# Nanobody substitutions against a Mesorhizobium conjugal transfer regulator

The target is the SMa0974 family conjugal transfer regulator from Mesorhizobium.

Target sequence: MSKYAAEALVTTPDAGRVRERVCARSREYCNHIAVIGTDTLLQIAEGSATLRPTDEGLRFRVEAMSLVTFYAIRTLVQGSLSATDVAFGESVEWRPVEGGSEDDLTSGGEAKFRGDLNL

Starting nanobody, numbered sequentially along the chain: QVQLQESGGGLVQAGGSLRLSCVASGRSLSNSVDVWFRQAPGKERKFVAAISKGGTEYAESVKGRFTISRDNAKNTVHLQMNSLKPEDTAVYYCHSLDLKGFVNYWGKGTQVTVSS

Modelled complex:
Amino acid sequence: MSKYAAEALVTTPDAGRVRERVCARSREYCNHIAVIGTDTLLQIAEGSATLRPTDEGLRFRVEAMSLVTFYAIRTLVQGSLSATDVAFGESVEWRPVEGGSEDDLTSGGEAKFRGDLNL
Amino acid sequence: QVQLQESGGGLVQAGGSLRLSCVASGRSLSNSVDVWFRQAPGKERKFVAAISKGGTEYAESVKGRFTISRDNAKNTVHLQMNSLKPEDTAVYYCHSLDLKGFVNYWGKGTQVTVSS
């Protein structure tokens, strides 16, 4: 399915408002936006960002087939957050998705699972 | 067709600085995400830094030392590299993704060599 995947949780008491801002700032880059239950899916280039409100905050999942698209989407999400909170924008911690990478054809393993280098 | 041209590489002593440039010609990249990757001899290509309209991202190994920036008027992306280490030795590639058109553009690379 996706070659590269990562998740992040942005702690906030107002996940709905953060979601709205991310969507508004990302809309011009999306080829499609879908709402599925509580999830909002942003399709960007050949990849996606899924935004899920939780009691703890707003959970992001970014997926893409190429390394460029993967980091591009991560960077867009971080930028939309730093407009609301500079600390969030610079300190978003992306974590590789364990077992979510079903089709790793390239050497994206370091992006999915950190060794000694950041990707 | 968009063409990317990297420049600014060279030989520098550890602790020194270099400024890489990636100039786009043919079309504006104001709505693109621009990414620097690097590839050391015998190693996989690795992410260095990315910039979009809304923000920046850096590999952990370069945070605080490298700064990515973009001059939309000149269609140029820069990578300011300070406090260089021998481990930064690599060919640096500029890559651009047009988010509306889904077109990937690559540069040919510029060599950076950091001597101890």
């Amino acid at each position: 399915m996706s070659k590269y995947a990562a998740e992040a949780l942005v702690t906030t008491p107002d996940a709905g408002r953060v979601r709205e801002r991310v969507c508004a700032r990302s809309r011009e880059y999306c080829n499609h936006i879908a709402v599925i239950g509580t999830d909002t899916l942003l399709q960007i280039a050949e990849g996606s960002a899924t935004l899920r409100p939780t009691d703890e905050g707003l959970r992001f999942r970014v997926e893409a087939m190429s390394l460029v698209t993967f980091y591009a989407i991560r960077t867009l999400v971080q930028g939309s957050l730093s407009a609301t909170d500079v600390a969030f924008g610079e300190s978003v911690e992306w974590r590789p998705v364990e077992g979510g990478s079903e089709d790793d054809l390239t050497s994206g393993g370091e992006a999915k699972f950190r060794g000694d280098l950041n990707l | 067709q968009v063409q990317l041209q990297e420049s600014g590489g060279g030989l520098v002593q550890a602790g020194g600085s270099l400024r890489l440039s990636c100039v786009a010609s043919g079309r504006s990249l104001s709505n693109s995400v621009d990414v620097w990757f690097r590839q050391a001899p015998g190693k996989e290509r690795k992410f260095v830094a990315a910039i979009s309209k809304g923000g920046t991202e850096y590999a952990e190994s370069v945070k605080g030392r490298f700064t990515i920036s973009r001059d939309n008027a000149k269609n140029t992306v820069h990578l300011q590299m300070n406090s260089l280490k021998p481990e930064d030795t690599a060919v640096y590639y500029c890559h651009s993704l047009d988010l509306k058109g889904f077109v990937n553009y690559w540069g040919k690379g510029t060599q950076v060599t950091v001597s101890s």

All structures and binding effects described here are computed predictions, and none has been measured.

## 1. p.Ala50Asp

The first variant puts a carboxylate at the binder's Ala50, a CDR2 residue that packs against the target's Thr75. Computed binding goes down sharply, and the starting design remains the reference. The variant has no reliable docked position to inspect. Probably a space suited to a methyl group cannot take a larger, charged side chain, which must shed water to fit.

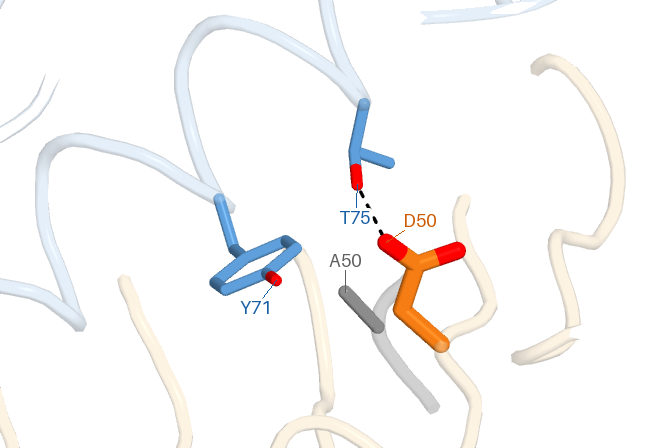
The p.Ala50Asp site near Tyr71 and Thr75, with the old side chain in gray, the new one in orange and target residues in blue. Throughout, dashed lines are the polar contacts of just the one model drawn; some don't hold up in repeat predictions, and the text doesn't count them.

## 2. p.Lys100Arg

In the binder's CDR3, Lys100 has no consistent partner on the target. With arginine here, computed binding goes up, and this variant becomes the reference. Arg100 forms a salt bridge with the target's Glu28, while the binder shifts and its Leu97 loses contact with target Val68. The charge is unchanged, so the gain likely reflects the reach and broad hydrogen-bonding edge of the guanidinium group.

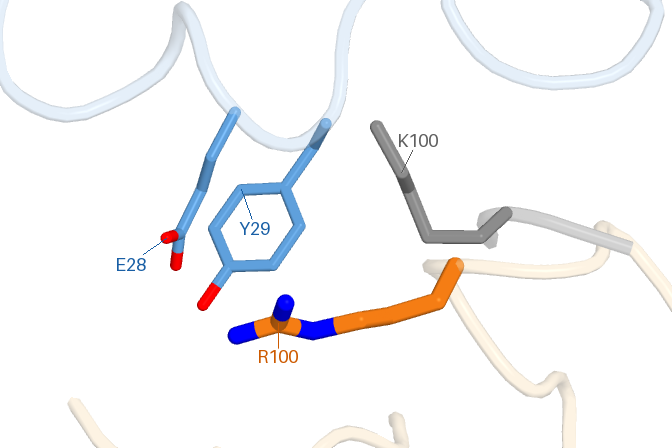
The p.Lys100Arg substitution with target Glu28 and Tyr29.

## 3. p.Glu57Asp

This substitution shortens the binder's Glu57 in CDR2, which packs on the target's Tyr71 and Arg74, forms a salt bridge with that arginine and hydrogen-bonds to Thr75. Computed binding goes down, so glutamate stays.

Asp57 keeps the salt bridge and rests against Thr75, but gives up the hydrogen bond and the packing on Tyr71 and Arg74. The pose adjusts, bringing binder Lys53 to target Glu28 and binder Leu97 to target Thr69. In this background, those additions apparently do not make up for the lost reach.

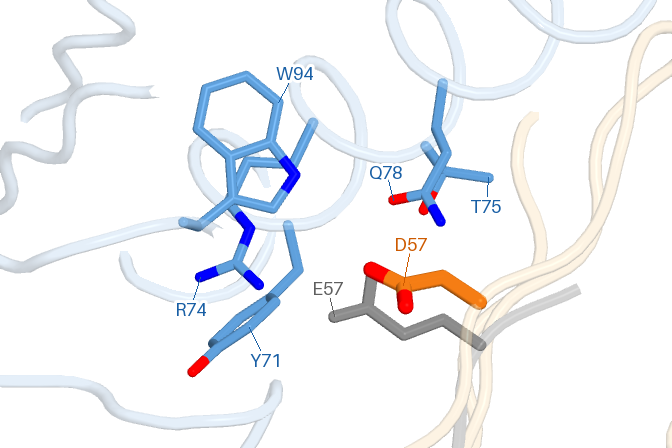
The p.Glu57Asp substitution with target Tyr71, Arg74, Thr75 and Gln78.

## 4. p.Val33Leu

Val33 in the binder's CDR1 sits against Ala72 on a target helix. Replacing it with leucine sends computed binding far down, and the reference is unchanged. No dependable complex emerges. Both side chains are hydrophobic, so shape is the likely problem: facing an alanine, the binder lies close to the helix backbone, with little room for a longer residue.

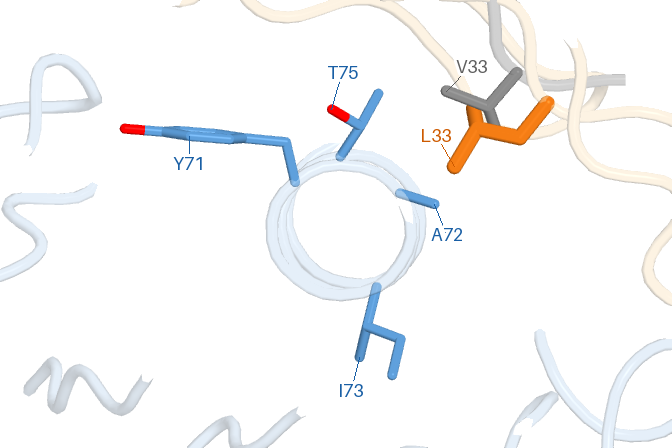
The p.Val33Leu site with target Tyr71, Ala72, Ile73 and Thr75.

## 5. p.Glu57Arg

Here the charge is reversed at binder Glu57, the salt-bridge partner of the target's Arg74 and a neighbor of its Tyr71 and Thr75. Computed binding drops steeply, and the substitution is discarded. The binder's placement becomes uncertain, but a reasonable inference is that a long, positive side chain both crowds and repels Arg74.

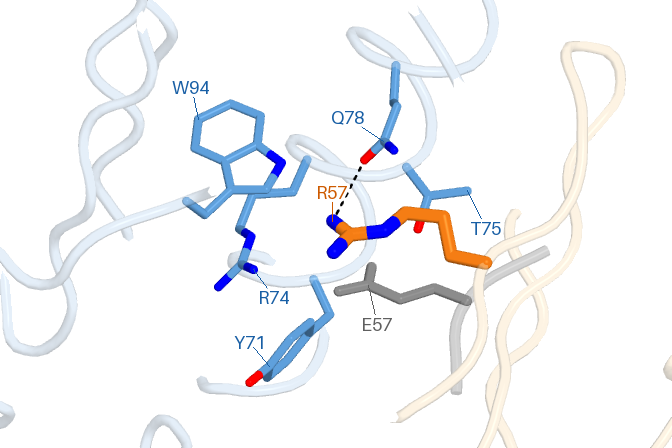
The p.Glu57Arg site with target Tyr71, Arg74, Thr75 and Gln78.

## 6. p.Leu97Tyr

The binder's Leu97, in CDR3, only grazes the target's Ala45, Val68, Thr69 and Ala72. Tyrosine in its place takes computed binding down by a large margin, so leucine is retained. There is no trustworthy pose for this variant. Light contact need not mean spare room, and a rigid aromatic ring may simply not fit among these surrounding residues.

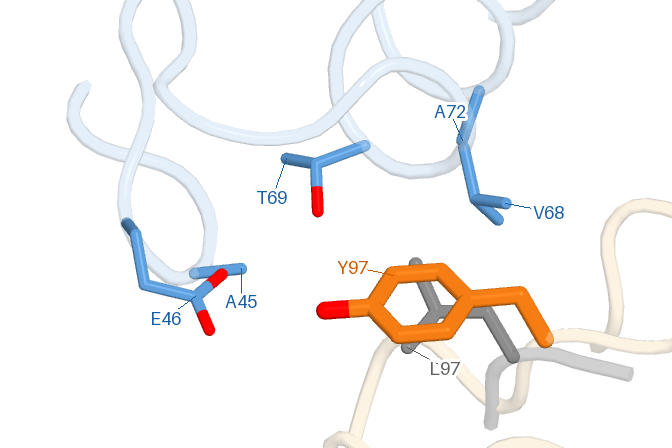
The p.Leu97Tyr site with target Ala45, Val68, Thr69 and Ala72.

## 7. p.Val33Tyr and p.Leu97Met

Two binder positions change together: Val33, which packs on target Ala72, and Leu97, which brushes that same alanine along with Ala45, Val68 and Thr69. Computed binding goes down heavily, and neither substitution is kept. The complex is again too uncertain to read. Since even leucine is poorly tolerated at position 33, tyrosine there could explain the loss, but the effect of Met97 cannot be separated out.

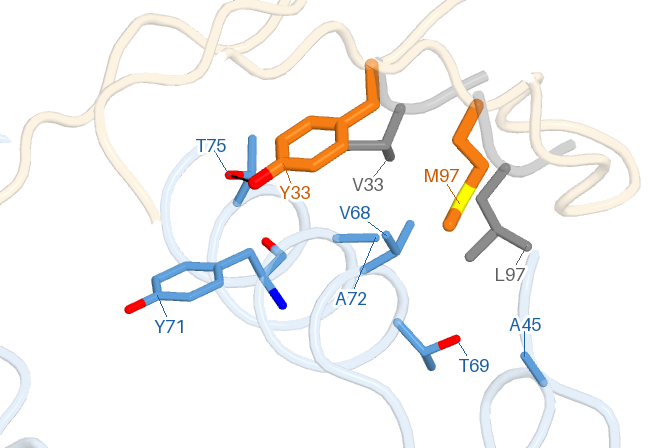
The sites of p.Val33Tyr and p.Leu97Met with target Ala45, Val68, Thr69, Tyr71, Ala72 and Thr75.

## 8. p.Asn104Lys

Lysine replaces the binder's Asn104, a CDR3 residue in marginal contact with target Val68. Computed binding goes up, giving a new reference that carries Arg100 and Lys104.

Lys104 packs on Val68, hydrogen-bonds to the target's Ser66 and forms a salt bridge with its Glu46. The pose also moves: binder Phe37 meets target Tyr71, binder Lys53 pairs with target Glu28, and binder Glu57 trades Tyr71 for Gln78. Lysine's nonpolar stem and charged tip suit this mixed surface, although some of the gain may come from the reseating.

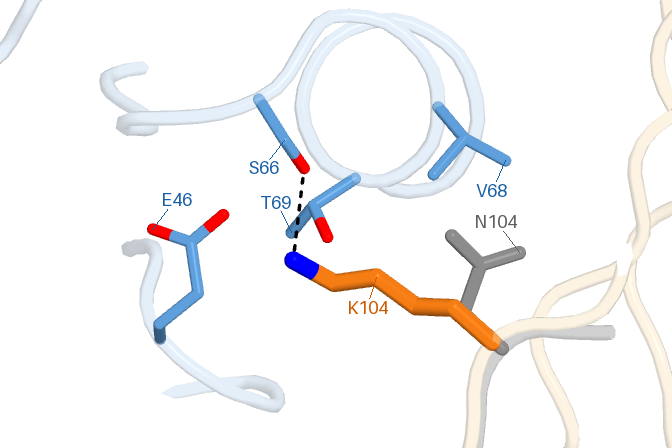
The p.Asn104Lys substitution with target Glu46, Ser66, Val68 and Thr69.

## 9. p.Gly54Leu and p.Glu57Asp

Both substitutions lie in the binder's CDR2. Gly54 barely reaches the target's Gly79 and Ser82, while Glu57 now packs on Arg74 and Gln78, with a salt bridge to Arg74 and a hydrogen bond to Thr75. Together they move computed binding up, and both enter the reference.

Leu54 lies against the target's Tyr29, Leu76 and Gly79. Asp57 holds the salt bridge, packs on Thr75 and hydrogen-bonds to Gln78. Farther away, binder Leu97 and Lys104 pick up target Phe113 and binder Val103 meets target Glu110, while Lys104 lets go of Glu46. Covering a hydrophobic patch with leucine is an attractive explanation, given that Asp57 alone lowered computed binding earlier. The background has changed since then, however, so neither substitution can take the credit alone.

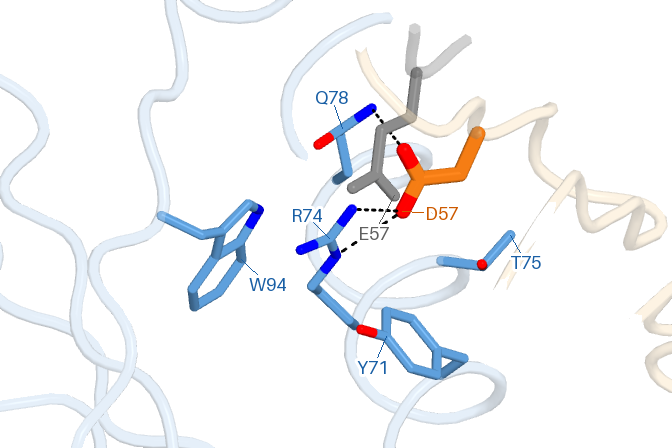
The p.Glu57Asp substitution of this pair, with target Tyr71, Arg74, Thr75 and Gln78.

## 10. p.Lys53Arg

Lys53 in the binder's CDR2 forms a salt bridge with target Glu28. Changing it to arginine leaves computed binding about level, and the reference keeps lysine. Arg53 preserves the bridge and adds a hydrogen bond to target Tyr29. Either cation seems sufficient, perhaps because the extra bond only replaces one made to water.

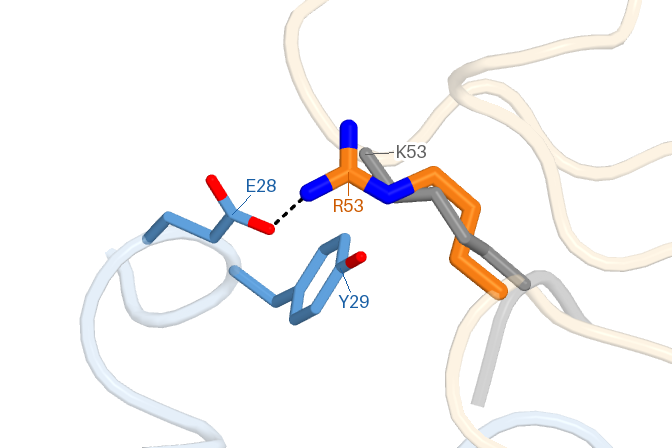
The p.Lys53Arg substitution with target Glu28 and Tyr29.

## 11. p.Ala50Glu

The binder's Ala50, still packed against target Thr75, is now exchanged for glutamate. Down goes computed binding, and by a long way, so alanine stays. As with aspartate, no convincing pose is found. A longer tether evidently does not rescue the carboxylate, though these two acids cannot tell us whether bulk or charge matters more.

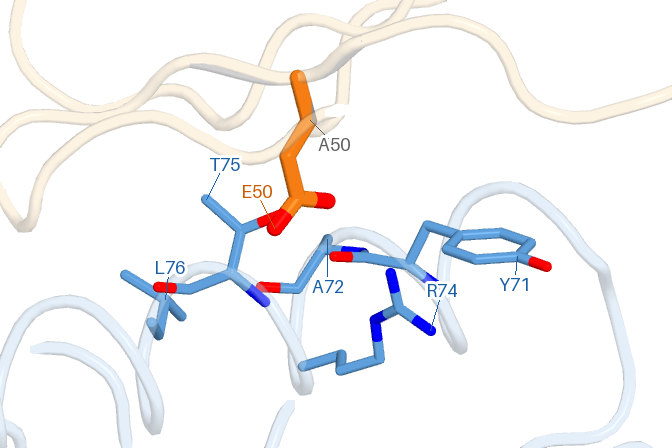
The p.Ala50Glu variant laid onto the reference pose, with target Tyr71, Ala72, Arg74, Thr75 and Leu76.

## 12. p.Val35Leu

At the end of the binder's CDR1, Val35 packs on target Val68. Computed binding hardly moves with leucine, which is not adopted. Leu35 packs on target Tyr71 instead, and the pose shifts. Binder Thr56 gains a backbone hydrogen bond to target Gln78, while binder Leu97 and Phe102 lose their hold on target Phe113. This looks like a roughly even exchange of contacts.

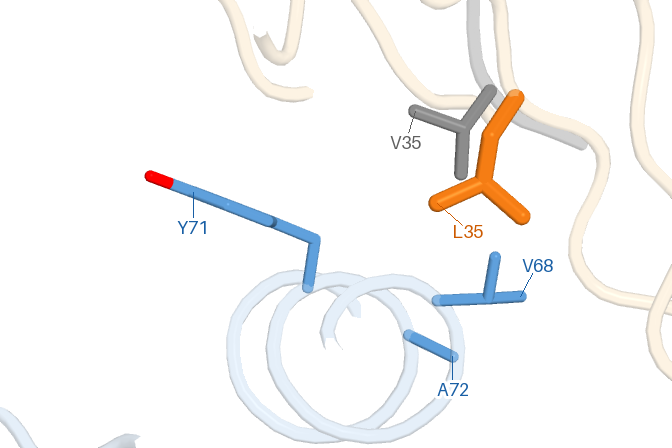
The p.Val35Leu substitution with target Val68, Tyr71 and Ala72.

## 13. p.Thr56Ser

This substitution removes a methyl group from the binder's Thr56, a CDR2 residue that skims target Thr75 and Gln78. Computed binding is essentially unchanged, and the reference stands. Ser56 remains in faint contact with Thr75, suggesting that the methyl contributes little. Binder Phe102 also loses its packing on target Asn31 and Ala45, with no evident cost.

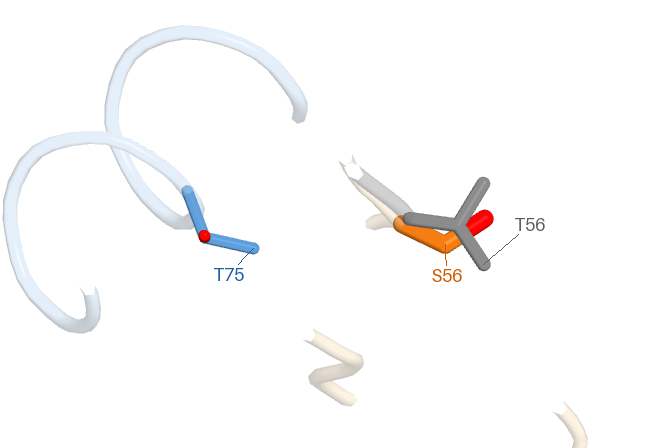
The p.Thr56Ser substitution with target Thr75.

## 14. p.Asp57Leu

Leucine takes the charge away from binder Asp57, which pairs with the target's Arg74, packs on Thr75 and hydrogen-bonds to Gln78. The result is no clear change in computed binding, and aspartate is retained.

Leu57 packs against Arg74 and Thr75. Elsewhere, binder Leu97, Val103 and Lys108 lose contact with target Phe113, Lys112 and Ser107, respectively. Nonpolar packing can apparently stand in for the salt bridge, plausibly because an acid pays for its pairing by giving up water.

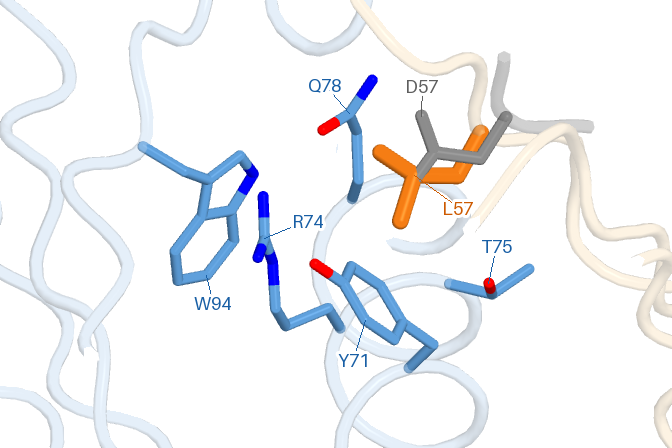
The p.Asp57Leu substitution with target Tyr71, Arg74, Thr75 and Gln78.

## 15. p.Phe102Asp

Phe102 in the binder's CDR3 packs on the target's Asn31, Ala45 and Phe113, and shares a backbone hydrogen bond with Phe113. With aspartate, computed binding holds roughly steady, so the reference carries on with phenylalanine.

Asp102 lies against target Ala45 and Glu46 in a shifted pose. Binder Arg45, Leu97 and Val103 lose contacts along the target's C-terminal segment, while Arg45 and binder His95 find target Leu119. The contacts do not explain why so drastic a change is tolerated, though that segment may be free to settle in several ways.

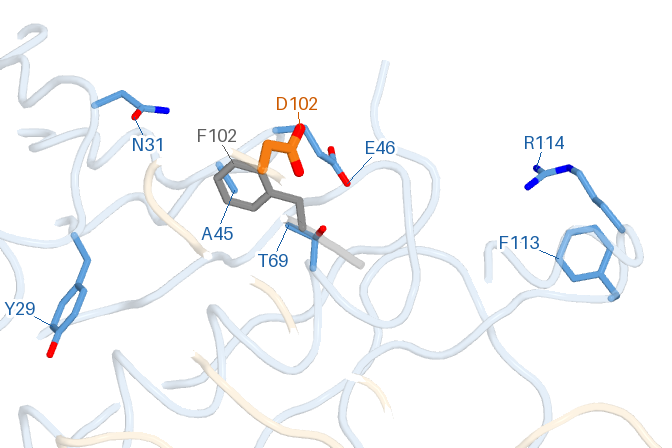
The p.Phe102Asp substitution with target Asn31, Ala45, Glu46 and Phe113.

## 16. p.Leu99Tyr

The binder's Leu99, also in CDR3, occupies a hydrophobic patch formed by target Tyr29, Ile44 and Leu76. Tyrosine makes little difference to computed binding and is not carried forward. Tyr99 only brushes target Glu28 and Tyr29. As the pose shifts, binder Arg45 leaves target Leu105, and binder Leu97 leaves target Thr69 and Phe113. These losses would suggest a penalty, so the contacts do not account for the outcome.

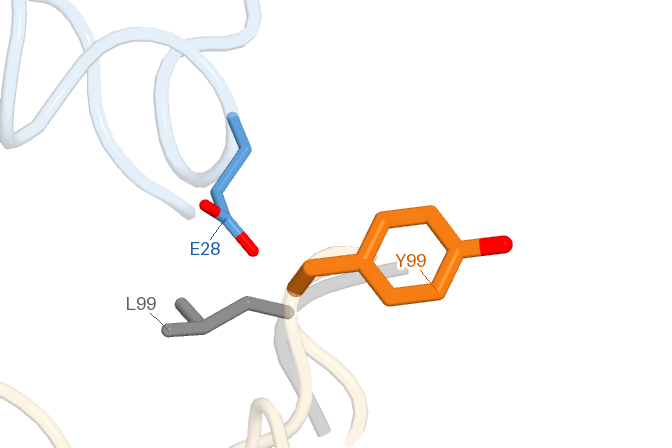
The p.Leu99Tyr substitution near target Glu28, with the reference binder laid onto the variant's pose.

## 17. p.Asp57His

Histidine now replaces binder Asp57, whose target partners are Arg74, Thr75 and Gln78. Computed binding stays about where it is, and so does the reference. His57 packs on these same residues and keeps a hydrogen bond to Gln78, without a salt bridge. Like leucine, it suggests that a moderately sized, largely neutral side chain serves here as well as aspartate.

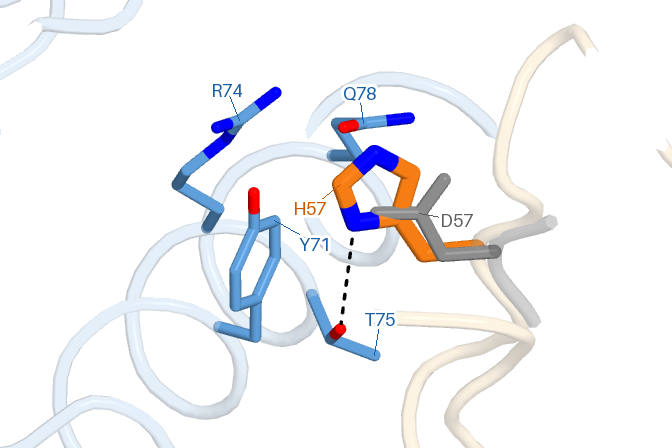
The p.Asp57His substitution with target Tyr71, Arg74, Thr75 and Gln78.

## 18. p.Val35Leu and p.Lys104Pro

This variant changes binder Val35, which packs on target Val68, and binder Lys104, which now packs on target Phe113 and makes a backbone hydrogen bond with target Ala111. Computed binding goes neither clearly up nor down, and the pair is set aside.

Leu35 again meets target Tyr71. Pro104, which has no backbone NH to donate, finds no stable partner. In the shifted pose, binder Lys53, Thr56 and Ala59 gain contacts with target Tyr29, Gln78 and Glu110, respectively, while binder Arg45, Leu54 and Leu97 lose target Leu105, Leu76 and Thr69. Leu35 alone is neutral, so Lys104 appears replaceable in this setting.

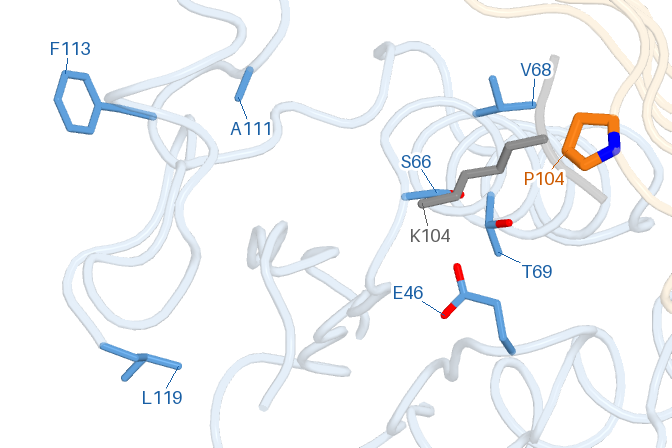
The p.Lys104Pro substitution of this pair, with target Glu46, Ser66, Val68, Ala111 and Phe113.

## 19. p.Phe102Ile

Isoleucine replaces the ring of binder Phe102, which contacts the target's Asn31, Ala45 and Phe113. Computed binding is much the same, and phenylalanine remains. Ile102 retains only Ala45. The pose shifts, binder Lys53 gains target Tyr29, and binder Arg45, Leu97 and Val103 lose their C-terminal target contacts. Taken with the aspartate result, this suggests that the ring is dispensable.

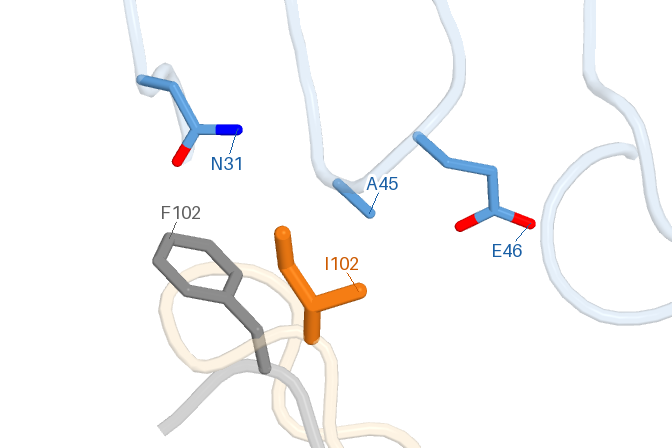
The p.Phe102Ile substitution near target Asn31, Ala45 and Glu46, with the reference binder laid onto the variant's pose.

## What the predictions favor

The best design is variant 9, carrying p.Gly54Leu, p.Glu57Asp, p.Lys100Arg and p.Asn104Lys. Its computed binding is far above that of the starting nanobody, and its interface is predicted with confidence.

Final sequence: QVQLQESGGGLVQAGGSLRLSCVASGRSLSNSVDVWFRQAPGKERKFVAAISKLGTDYAESVKGRFTISRDNAKNTVHLQMNSLKPEDTAVYYCHSLDLRGFVKYWGKGTQVTVSS

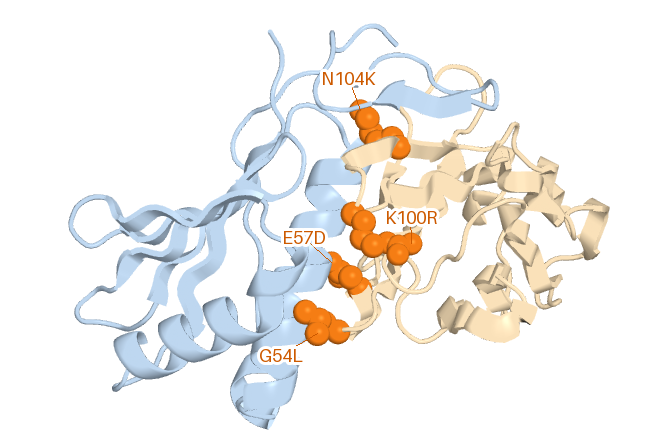
The final complex, with the target in pale blue, the binder in pale orange and the side chains that differ from the start as orange spheres.

The predictions favor a close, mostly nonpolar fit along the target helix from Leu67 to Gly79. Binder Val33 and Ala50 are best kept compact and uncharged, with leucine at 97. Binder Phe37, Phe47 and His95 also cover this helix, but are not varied here. Leu54 and Leu99 of the binder cover the patch around target Tyr29 and Leu76, although tyrosine is tolerated at 99.

Around that core, target Glu28 suits a cation, with lysine or arginine serving at binder position 53. Opposite target Arg74, position 57 accepts aspartate, leucine or histidine in the final background. Arg100 and Lys104 each raise computed binding when introduced, yet neither keeps its salt bridge in the final model, so those pairings should not be treated as fixed anchors.

The binder's CDR3 and nearby framework, notably Trp106, also engage the target from Leu105 to Phe113. Several of these contacts come and go at little predicted cost, and binder positions 35, 56 and 102 are likewise forgiving. What the predictions argue against is extra bulk at binder position 33, tyrosine at 97, an acid at 50, and an arginine at 57 facing the target's own Arg74.